A tryptophan on a helix marked the binding site on the target, epoxyqueuosine reductase QueH from Desulfobulbaceae. Two isoleucines lay nearby, and arginines and lysines gave the surroundings positive charge. The binder was a nanobody, numbered here sequentially along its chain, as is the target. All structures and binding outcomes were computed predictions, and none was measured.

Target sequence: MTKLLLHVCCAPCAVYPTDFLLIRNYDITLFFYNPNIHPFREFQKRKESVEIFAENHNLPVLIDVQYRLTEFIRSVVFREKSRCSVCQQMRIKETALFAKNNGFDAFSTSLLYSKYQNHEEIRQQCLDLSKSLGIQFFYHDFREGWKIGIESSIAQGLYRQSYCGCIYSEQDRYDKSLRKKGKDNGEHDRSGYQQ

Starting nanobody: EVQLQESGGGLVQAGGSLRLSCAASGSTLSKYWNGWYRQAPGKQREVVAVITTDGTTIYVDSVKGRFTISRDNAKNTVYLQMNSLKPEDTAVYYCNVDDDDYGYYEEWGKGTLVTVSS

This is the structural model for those sequences.
Amino acid sequence: MTKLLLHVCCAPCAVYPTDFLLIRNYDITLFFYNPNIHPFREFQKRKESVEIFAENHNLPVLIDVQYRLTEFIRSVVFREKSRCSVCQQMRIKETALFAKNNGFDAFSTSLLYSKYQNHEEIRQQCLDLSKSLGIQFFYHDFREGWKIGIESSIAQGLYRQSYCGCIYSEQDRYDKSLRKKGKDNGEHDRSGYQQ
Amino acid sequence: EVQLQESGGGLVQAGGSLRLSCAASGSTLSKYWNGWYRQAPGKQREVVAVITTDGTTIYVDSVKGRFTISRDNAKNTVYLQMNSLKPEDTAVYYCNVDDDDYGYYEEWGKGTLVTVSS
């Protein structure tokens, strides 16, 4: 069986990619490495939810327990318009390096499940890392399972996060002054995450 | 801004039924995913049921077959019909609206208490 390291951002985002890989007889290990999650209590909730998800599915999981606020902020200062690209690169780079150095055959990421992230940029970053590090990247467009993943995550009662994870996305969610500035009533501007 | 008001909570014997209502103002409920969540003392708030913008209903496994979520667009109200109630269903029940349930817009009601006695 192919030994695959799967980066996971959260429990709901892991459901469909995990099911997809298990059905195809991959030997998966979950990898929680998300320096982008703020504030600290939200980081703890997402970490705990991934631990519960892994336990319930009898999957091994590797957890980065550090709350990496300073590292994330320093990486995106003066680059806030393109922060999602930096955020994605931080997470997939660590995943690819860990997979290379720890006897995995391949890596992939639950970021490929997101409708809100720039899918092609994530794919290209992963391909570049695969080439430069000599570790296989497993590509699949997990967005095909968006609806199925949501339905399953609700059925399982998984913790449901309210924003992408970073302090800037937290502001986008809760800062009501941003809601008034031209967003359609009742519809959120999703393009902010792709830039 | 959407404002949400829950009603219909109360004390009920195990095996009984309650119907919760969530009336909305300030916007049309059908523009959003509508959900019912619950929080028992000392526990995290958990999802119970969701109805999507296209009318798809989704339930947590523990209530499937006992609870029914529905939406009346003319009354701008979402309902939770709770049948075969168990003491473990005791909680404060909250309705919400959310943008695709992963989006950047979310509003909650103030909650209504449901107590199921054995």

The nanobody's CDR1 and CDR2 rested on the target's Ile150 and Ile154, while its acidic CDR3 (including positions 98 to 107) formed salt bridges with the target's Lys115, Arg160, Arg173 and Arg179.

The first trial put lysine in place of Tyr102, methionine in place of Gly103 and arginine in place of Tyr104. The old residues had touched, respectively, the target's Tyr116 and Trp146, Arg173 (by a backbone hydrogen bond) and Tyr193. Computed binding went up, and this variant became the current lead. Lys102 retained the Tyr116 contact, Arg104 only grazed the target, and Met103 lay against its Gln161, Ser162 and Tyr163. That added packing may have helped, although no mutation was isolated.

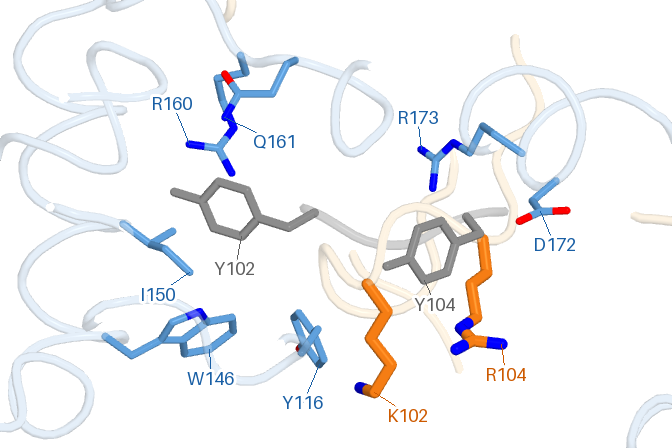
Arginine in place of Tyr104 and lysine in place of Tyr102, with old side chains gray, new ones orange and target residues, including Tyr116, Trp146 and Arg173, blue. These views use one predicted model apiece and draw its polar contacts as dashes; the description keeps to bonds found in a majority of the models.

Trial 2 placed aspartate in place of Glu106, which had hydrogen-bonded to the target's Ser162 and Tyr174 and paired with its Arg173. The mutation was predicted to be tolerated, without gain, and was not kept. Aspartate lost those hydrogen bonds but preserved the salt bridge, suggesting that charge mattered more than reach.

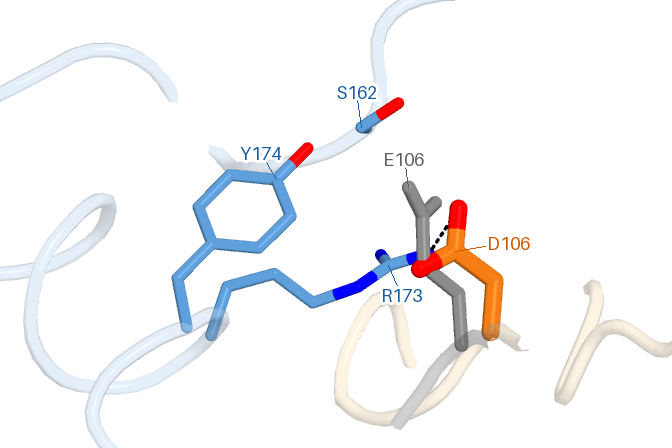
Aspartate in place of Glu106, beside the target's Ser162, Arg173 and Tyr174.

Serine in place of Asp98, another salt-bridge partner of the target's Arg173, came next. Predicted affinity increased, making this the current lead. Serine made no lasting contact, but the binder's Asp100 gained a hydrogen bond to the target's Trp146, packing against Ile150 and a backbone hydrogen bond to Arg160. Removing one of several neighboring acids perhaps let the loop settle differently.

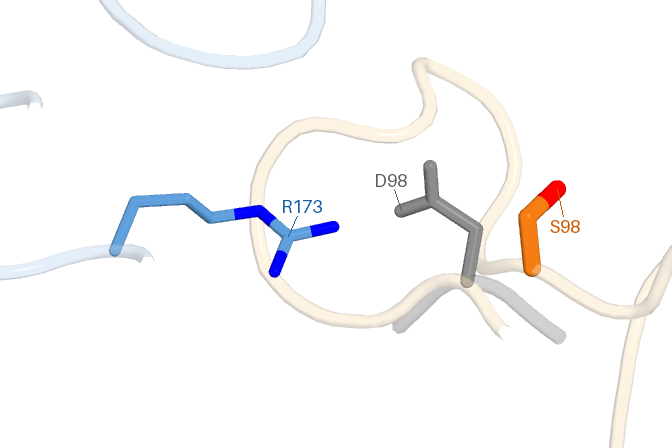
Serine in place of Asp98, with the target's Arg173.

In trial 4, valine stood in place of Lys102, which by then lay against the target's Arg160 and made a backbone hydrogen bond to Arg173. The variant ranked lower. Valine still touched Arg160, but the hydrogen bond disappeared, possibly because a β-branched residue constrained the loop.

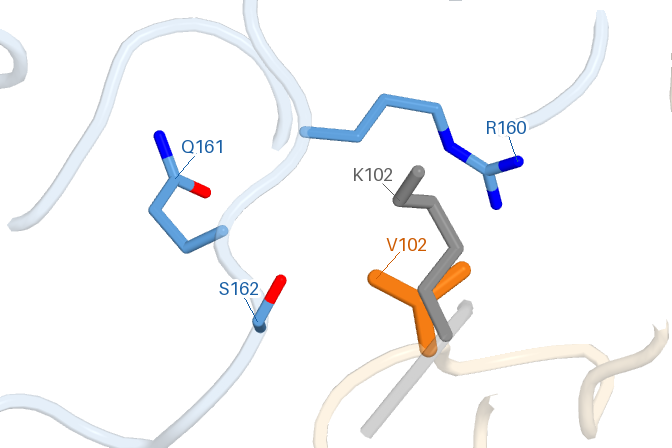
Valine in place of Lys102, near the target's Arg160, Gln161 and Ser162.

The binder's Asp101 packed against the target's Tyr116 and Trp146 and hydrogen-bonded to the former. With valine in place of Asp101, computed binding went down. Both packing contacts survived without the hydrogen bond, hinting that this position suited a polar group.

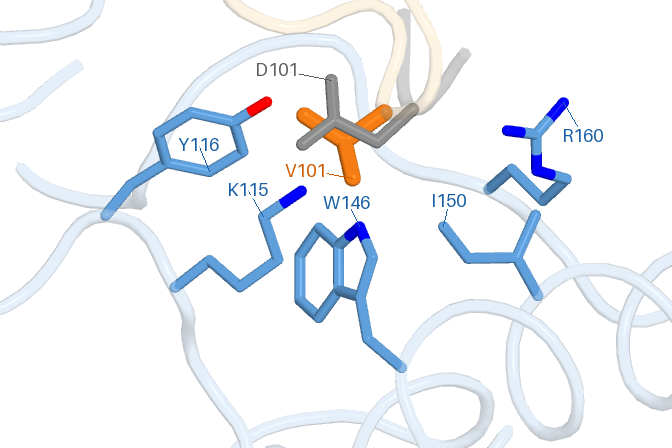
Valine in place of Asp101, beside the target's Tyr116 and Trp146.

Trial 6 combined isoleucine in place of Trp33, glutamate in place of Asp99 and valine in place of Tyr105. Trp33, in CDR1, had rested on the target's Ile150; Asp99 had lacked a stable partner, and Tyr105 had only brushed the target's Arg173. The combination was predicted to be severely damaging. No reliable complex emerged, so contacts could not identify the cause.

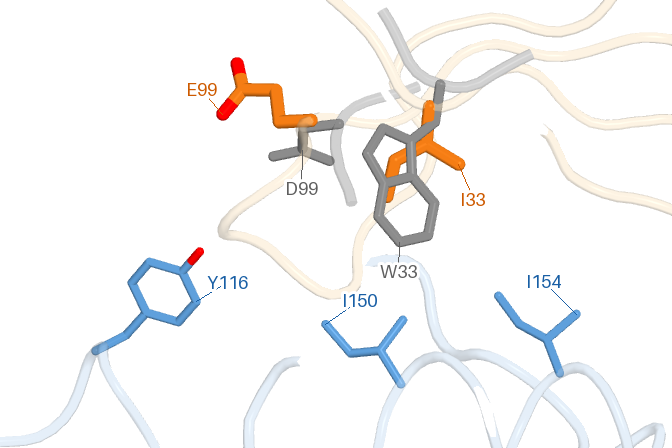
Isoleucine in place of Trp33 and glutamate in place of Asp99, with the target's Tyr116, Ile150 and Ile154.

Tyrosine was then tried in place of Met103, which lay among the target's Tyr116, Ser162, Tyr163 and Cys164, its backbone bonded to Arg173. Predicted affinity decreased sharply. Tyrosine gained a hydrogen bond to Gln161 but lost Tyr116 and Arg173, so a rigid, hydroxyl-tipped ring probably fitted less well than flexible methionine.

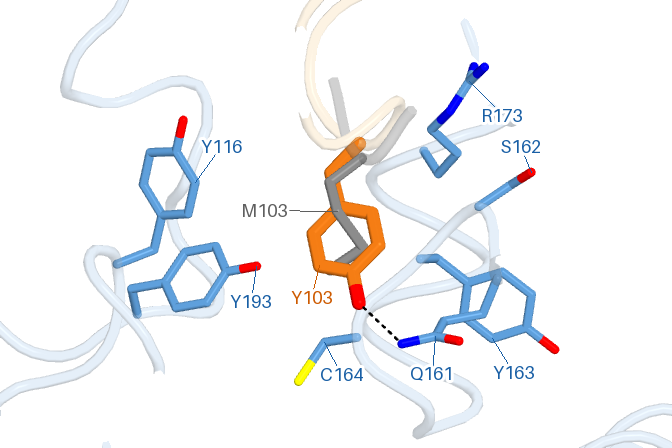
Tyrosine in place of Met103, among the target's Gln161, Ser162, Tyr163 and Cys164.

Trial 8 returned to the contact with the target's Tyr116 and Trp146, using glutamine in place of Asp101. It underperformed the current lead in silico. Glutamine touched only Trp146, suggesting that polarity was insufficient without aspartate's short length or charge.

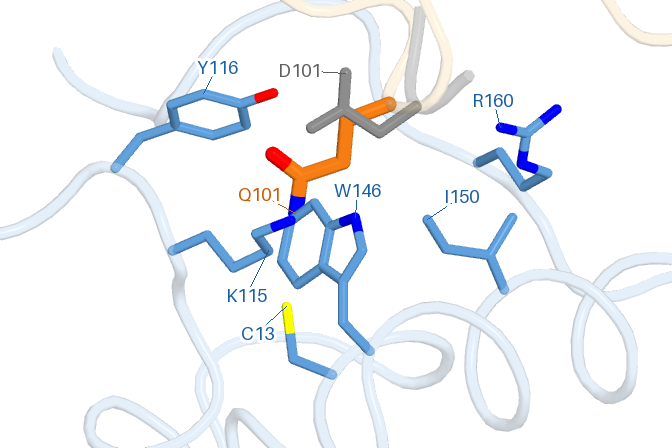
Glutamine in place of Asp101, near the target's Tyr116 and Trp146.

Isoleucine in place of Tyr105 altered a residue that scarcely met the target's Arg173. Computed binding went down steeply. Although the new residue's backbone bonded to Arg173, the nanobody shifted and its Asp100 lost hold of the target's Trp146, Ile150 and Arg160. Tyrosine may have supported the loop's shape.

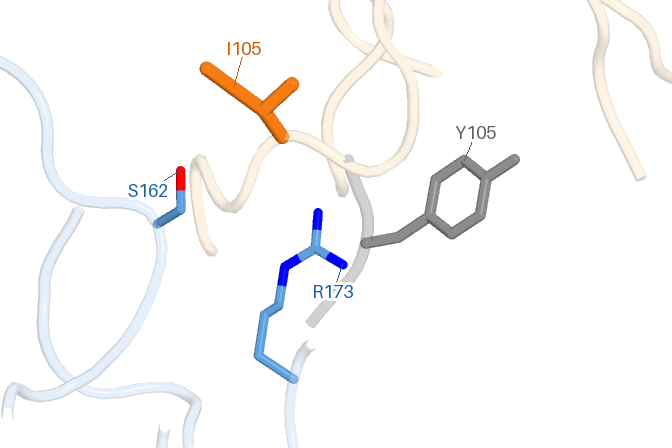
Isoleucine in place of Tyr105, with the old binder overlaid on the new pose, near the target's Ser162 and Arg173.

Trial 10 set tryptophan in place of Asp101, the hydrogen-bond partner of the target's Tyr116. This variant ranked far lower. The indole reached additional target residues, including Pro12, Cys13 and Tyr113, but made no such bond, and the binder's Met103 lost contact with the target's Ser162 and Arg173. The bulk apparently disturbed its neighbors.

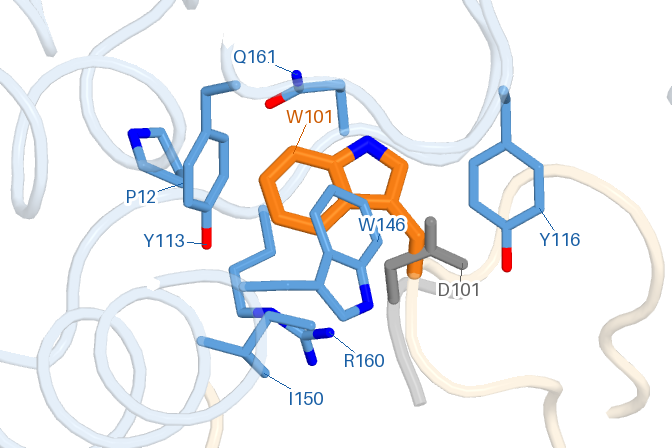
Tryptophan in place of Asp101, among the target's Pro12, Tyr113, Tyr116 and Trp146.

Glycine in place of Met103 removed the side chain lying on the target's Tyr116 and Ser162 to Cys164. The mutation was predicted to be highly damaging. Only its backbone bond to Arg173 remained, and the binder's Asp100 also lost its contacts. This isolated reversal supported a role for methionine in the first trial's gain.

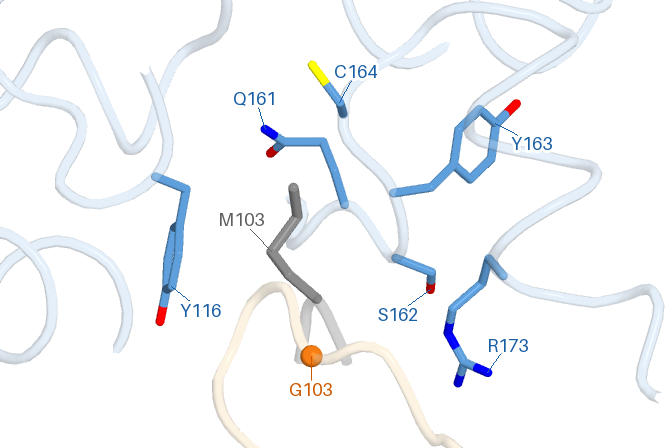
Glycine in place of Met103, facing the target's Tyr116, Ser162, Tyr163 and Cys164.

Trial 12 introduced leucine in place of Val50, serine in place of Asp101 and threonine in place of Lys102. Val50, in CDR2, had touched the target's Ile154, Asp101 its Tyr116 and Trp146, and Lys102 its Arg160 and Arg173. Predicted affinity decreased greatly. The binding arrangement was too uncertain to interpret, and no single mutation could be blamed.

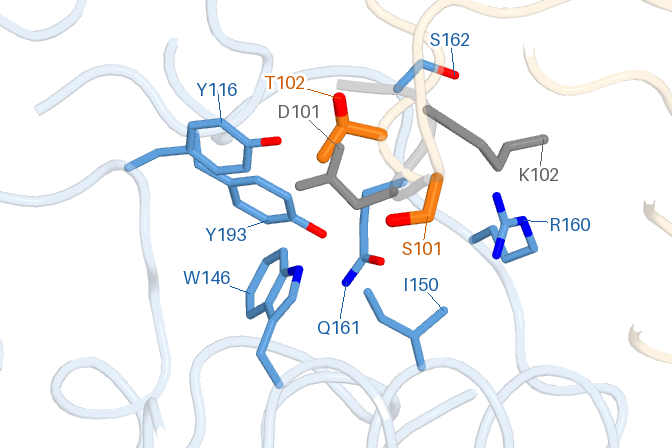
Serine in place of Asp101 and threonine in place of Lys102, with the target's Tyr116, Trp146 and Arg160.

Phenylalanine in place of Met103 again probed the target's Tyr116 and Ser162 to Cys164. It ranked lower, though by less than tyrosine or glycine had. The ring preserved methionine's contacts and added Gln161, so contacts alone did not explain the decline; rigidity may have been the cost.

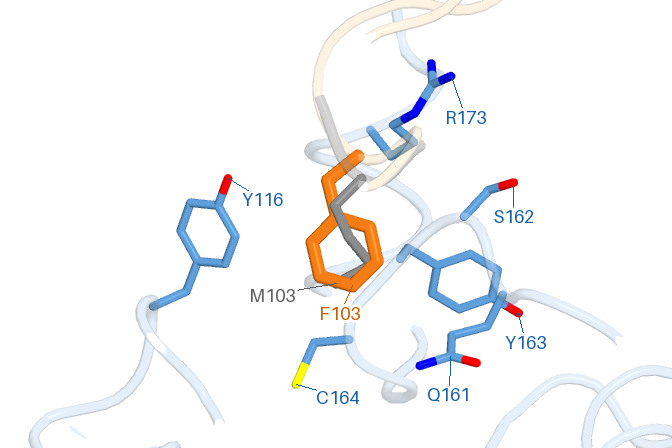
Phenylalanine in place of Met103, against the target's Tyr116 and Gln161 to Cys164.

In trial 14, tyrosine went in place of Asp100, which engaged the target's Trp146, Ile150 and Arg160. The variant badly underperformed in silico. Tyrosine merely leaned on Arg160, without either hydrogen bond. A small carboxylate, able to accept a bond from tryptophan's indole NH, seemed better suited.

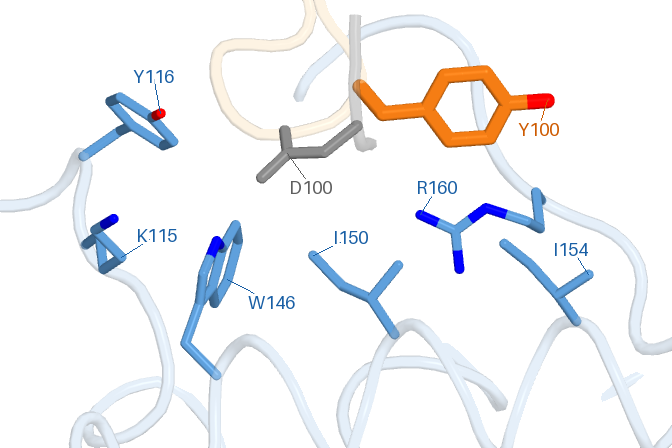
Tyrosine in place of Asp100, near the target's Trp146, Ile150 and Arg160.

Lysine in place of Glu106 reversed the charge of a residue hydrogen-bonded to the target's Ser162. Computed binding went down markedly. Lysine made only fleeting contact with the target's Arg173, the pose moved, and the binder's Asp100 lost its partners. Since aspartate had been tolerated, repulsion from Arg173 was a plausible cause.

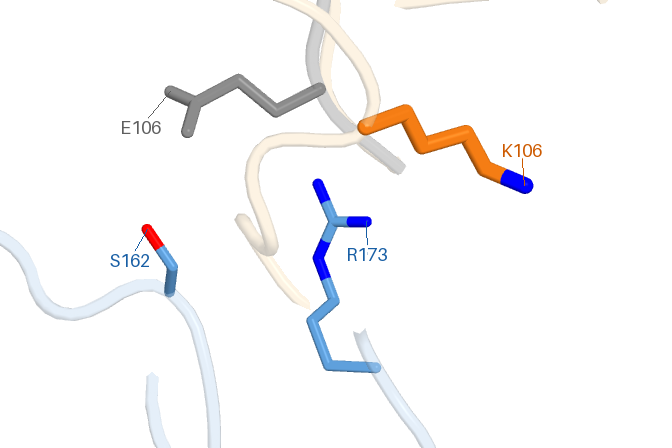
Lysine in place of Glu106, with the target's Ser162 and Arg173.

Trial 16 brought glutamine in place of Lys102, tryptophan in place of Met103 and tryptophan in place of Arg104. The first two old residues had engaged the target's Arg160, Arg173, Tyr116 and Ser162 to Cys164, whereas Arg104 had touched it only lightly. The design ranked much lower. Trp104 reached the target's His188, Gly192 and Tyr193, but Gln102 held nothing steadily and Trp103 missed Tyr116. Peripheral gains seemingly could not offset central losses, though individual effects remained unresolved.

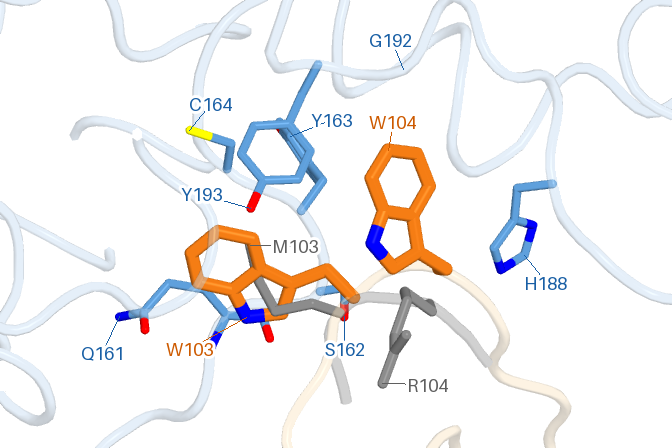
Tryptophans in place of Met103 and Arg104, with the target's Tyr163, His188 and Tyr193.

Phenylalanine in place of Trp33 reduced the CDR1 ring resting on the target's Ile150. The mutation was predicted to be advantageous and was kept. Phe33 touched both Ile150 and Ile154, and the binder's Ile58 gained the target's Ala155. The smaller ring probably sat better on this helix, outweighing losses that included the bond from the binder's Asp101 to the target's Tyr116.

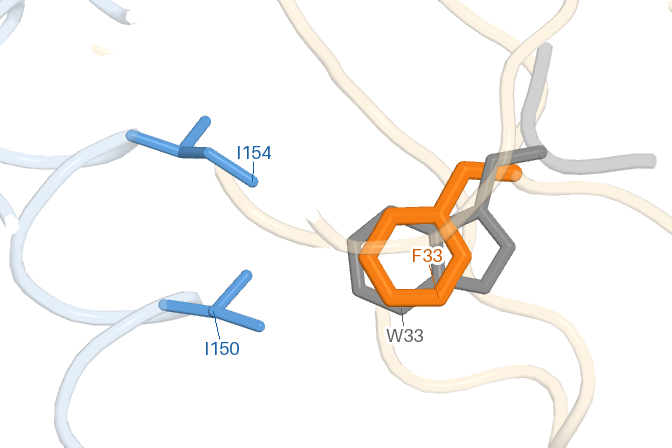
Phenylalanine in place of Trp33, against the target's Ile150 and Ile154.

This variant was the best overall. Carrying Phe33, Ser98, Lys102, Met103 and Arg104, it far outperformed the starting nanobody in silico, with a confidently modeled interface.

Final nanobody: EVQLQESGGGLVQAGGSLRLSCAASGSTLSKYFNGWYRQAPGKQREVVAVITTDGTTIYVDSVKGRFTISRDNAKNTVYLQMNSLKPEDTAVYYCNVSDDDKMRYEEWGKGTLVTVSS

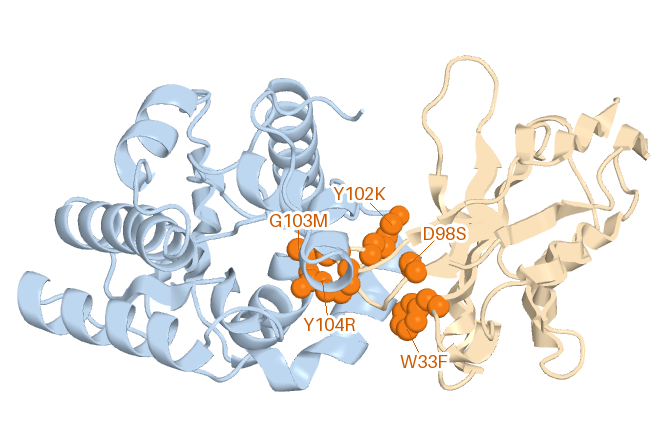
The whole final complex, with the target pale blue, the binder pale orange and side chains differing from the start as orange spheres.

The predictions favored hydrophobic cover for the target's Ile150 and Ile154, supplied by the binder's Phe33, Val50 and Ile58. In CDR3, they favored short acidic residues at 100 and 101, against the target's Trp146 and Tyr116, lysine over valine at 102, beside its Arg160, and flexible methionine at 103, along its Ser162 to Cys164. They also preferred serine to aspartate at binder position 98, tyrosine to isoleucine at 105, and an acid at 106. They disfavored aromatic rings at 100, 101 and 103, glycine at 103 and a positive charge at 106, and touching more target residues did not by itself improve predicted binding.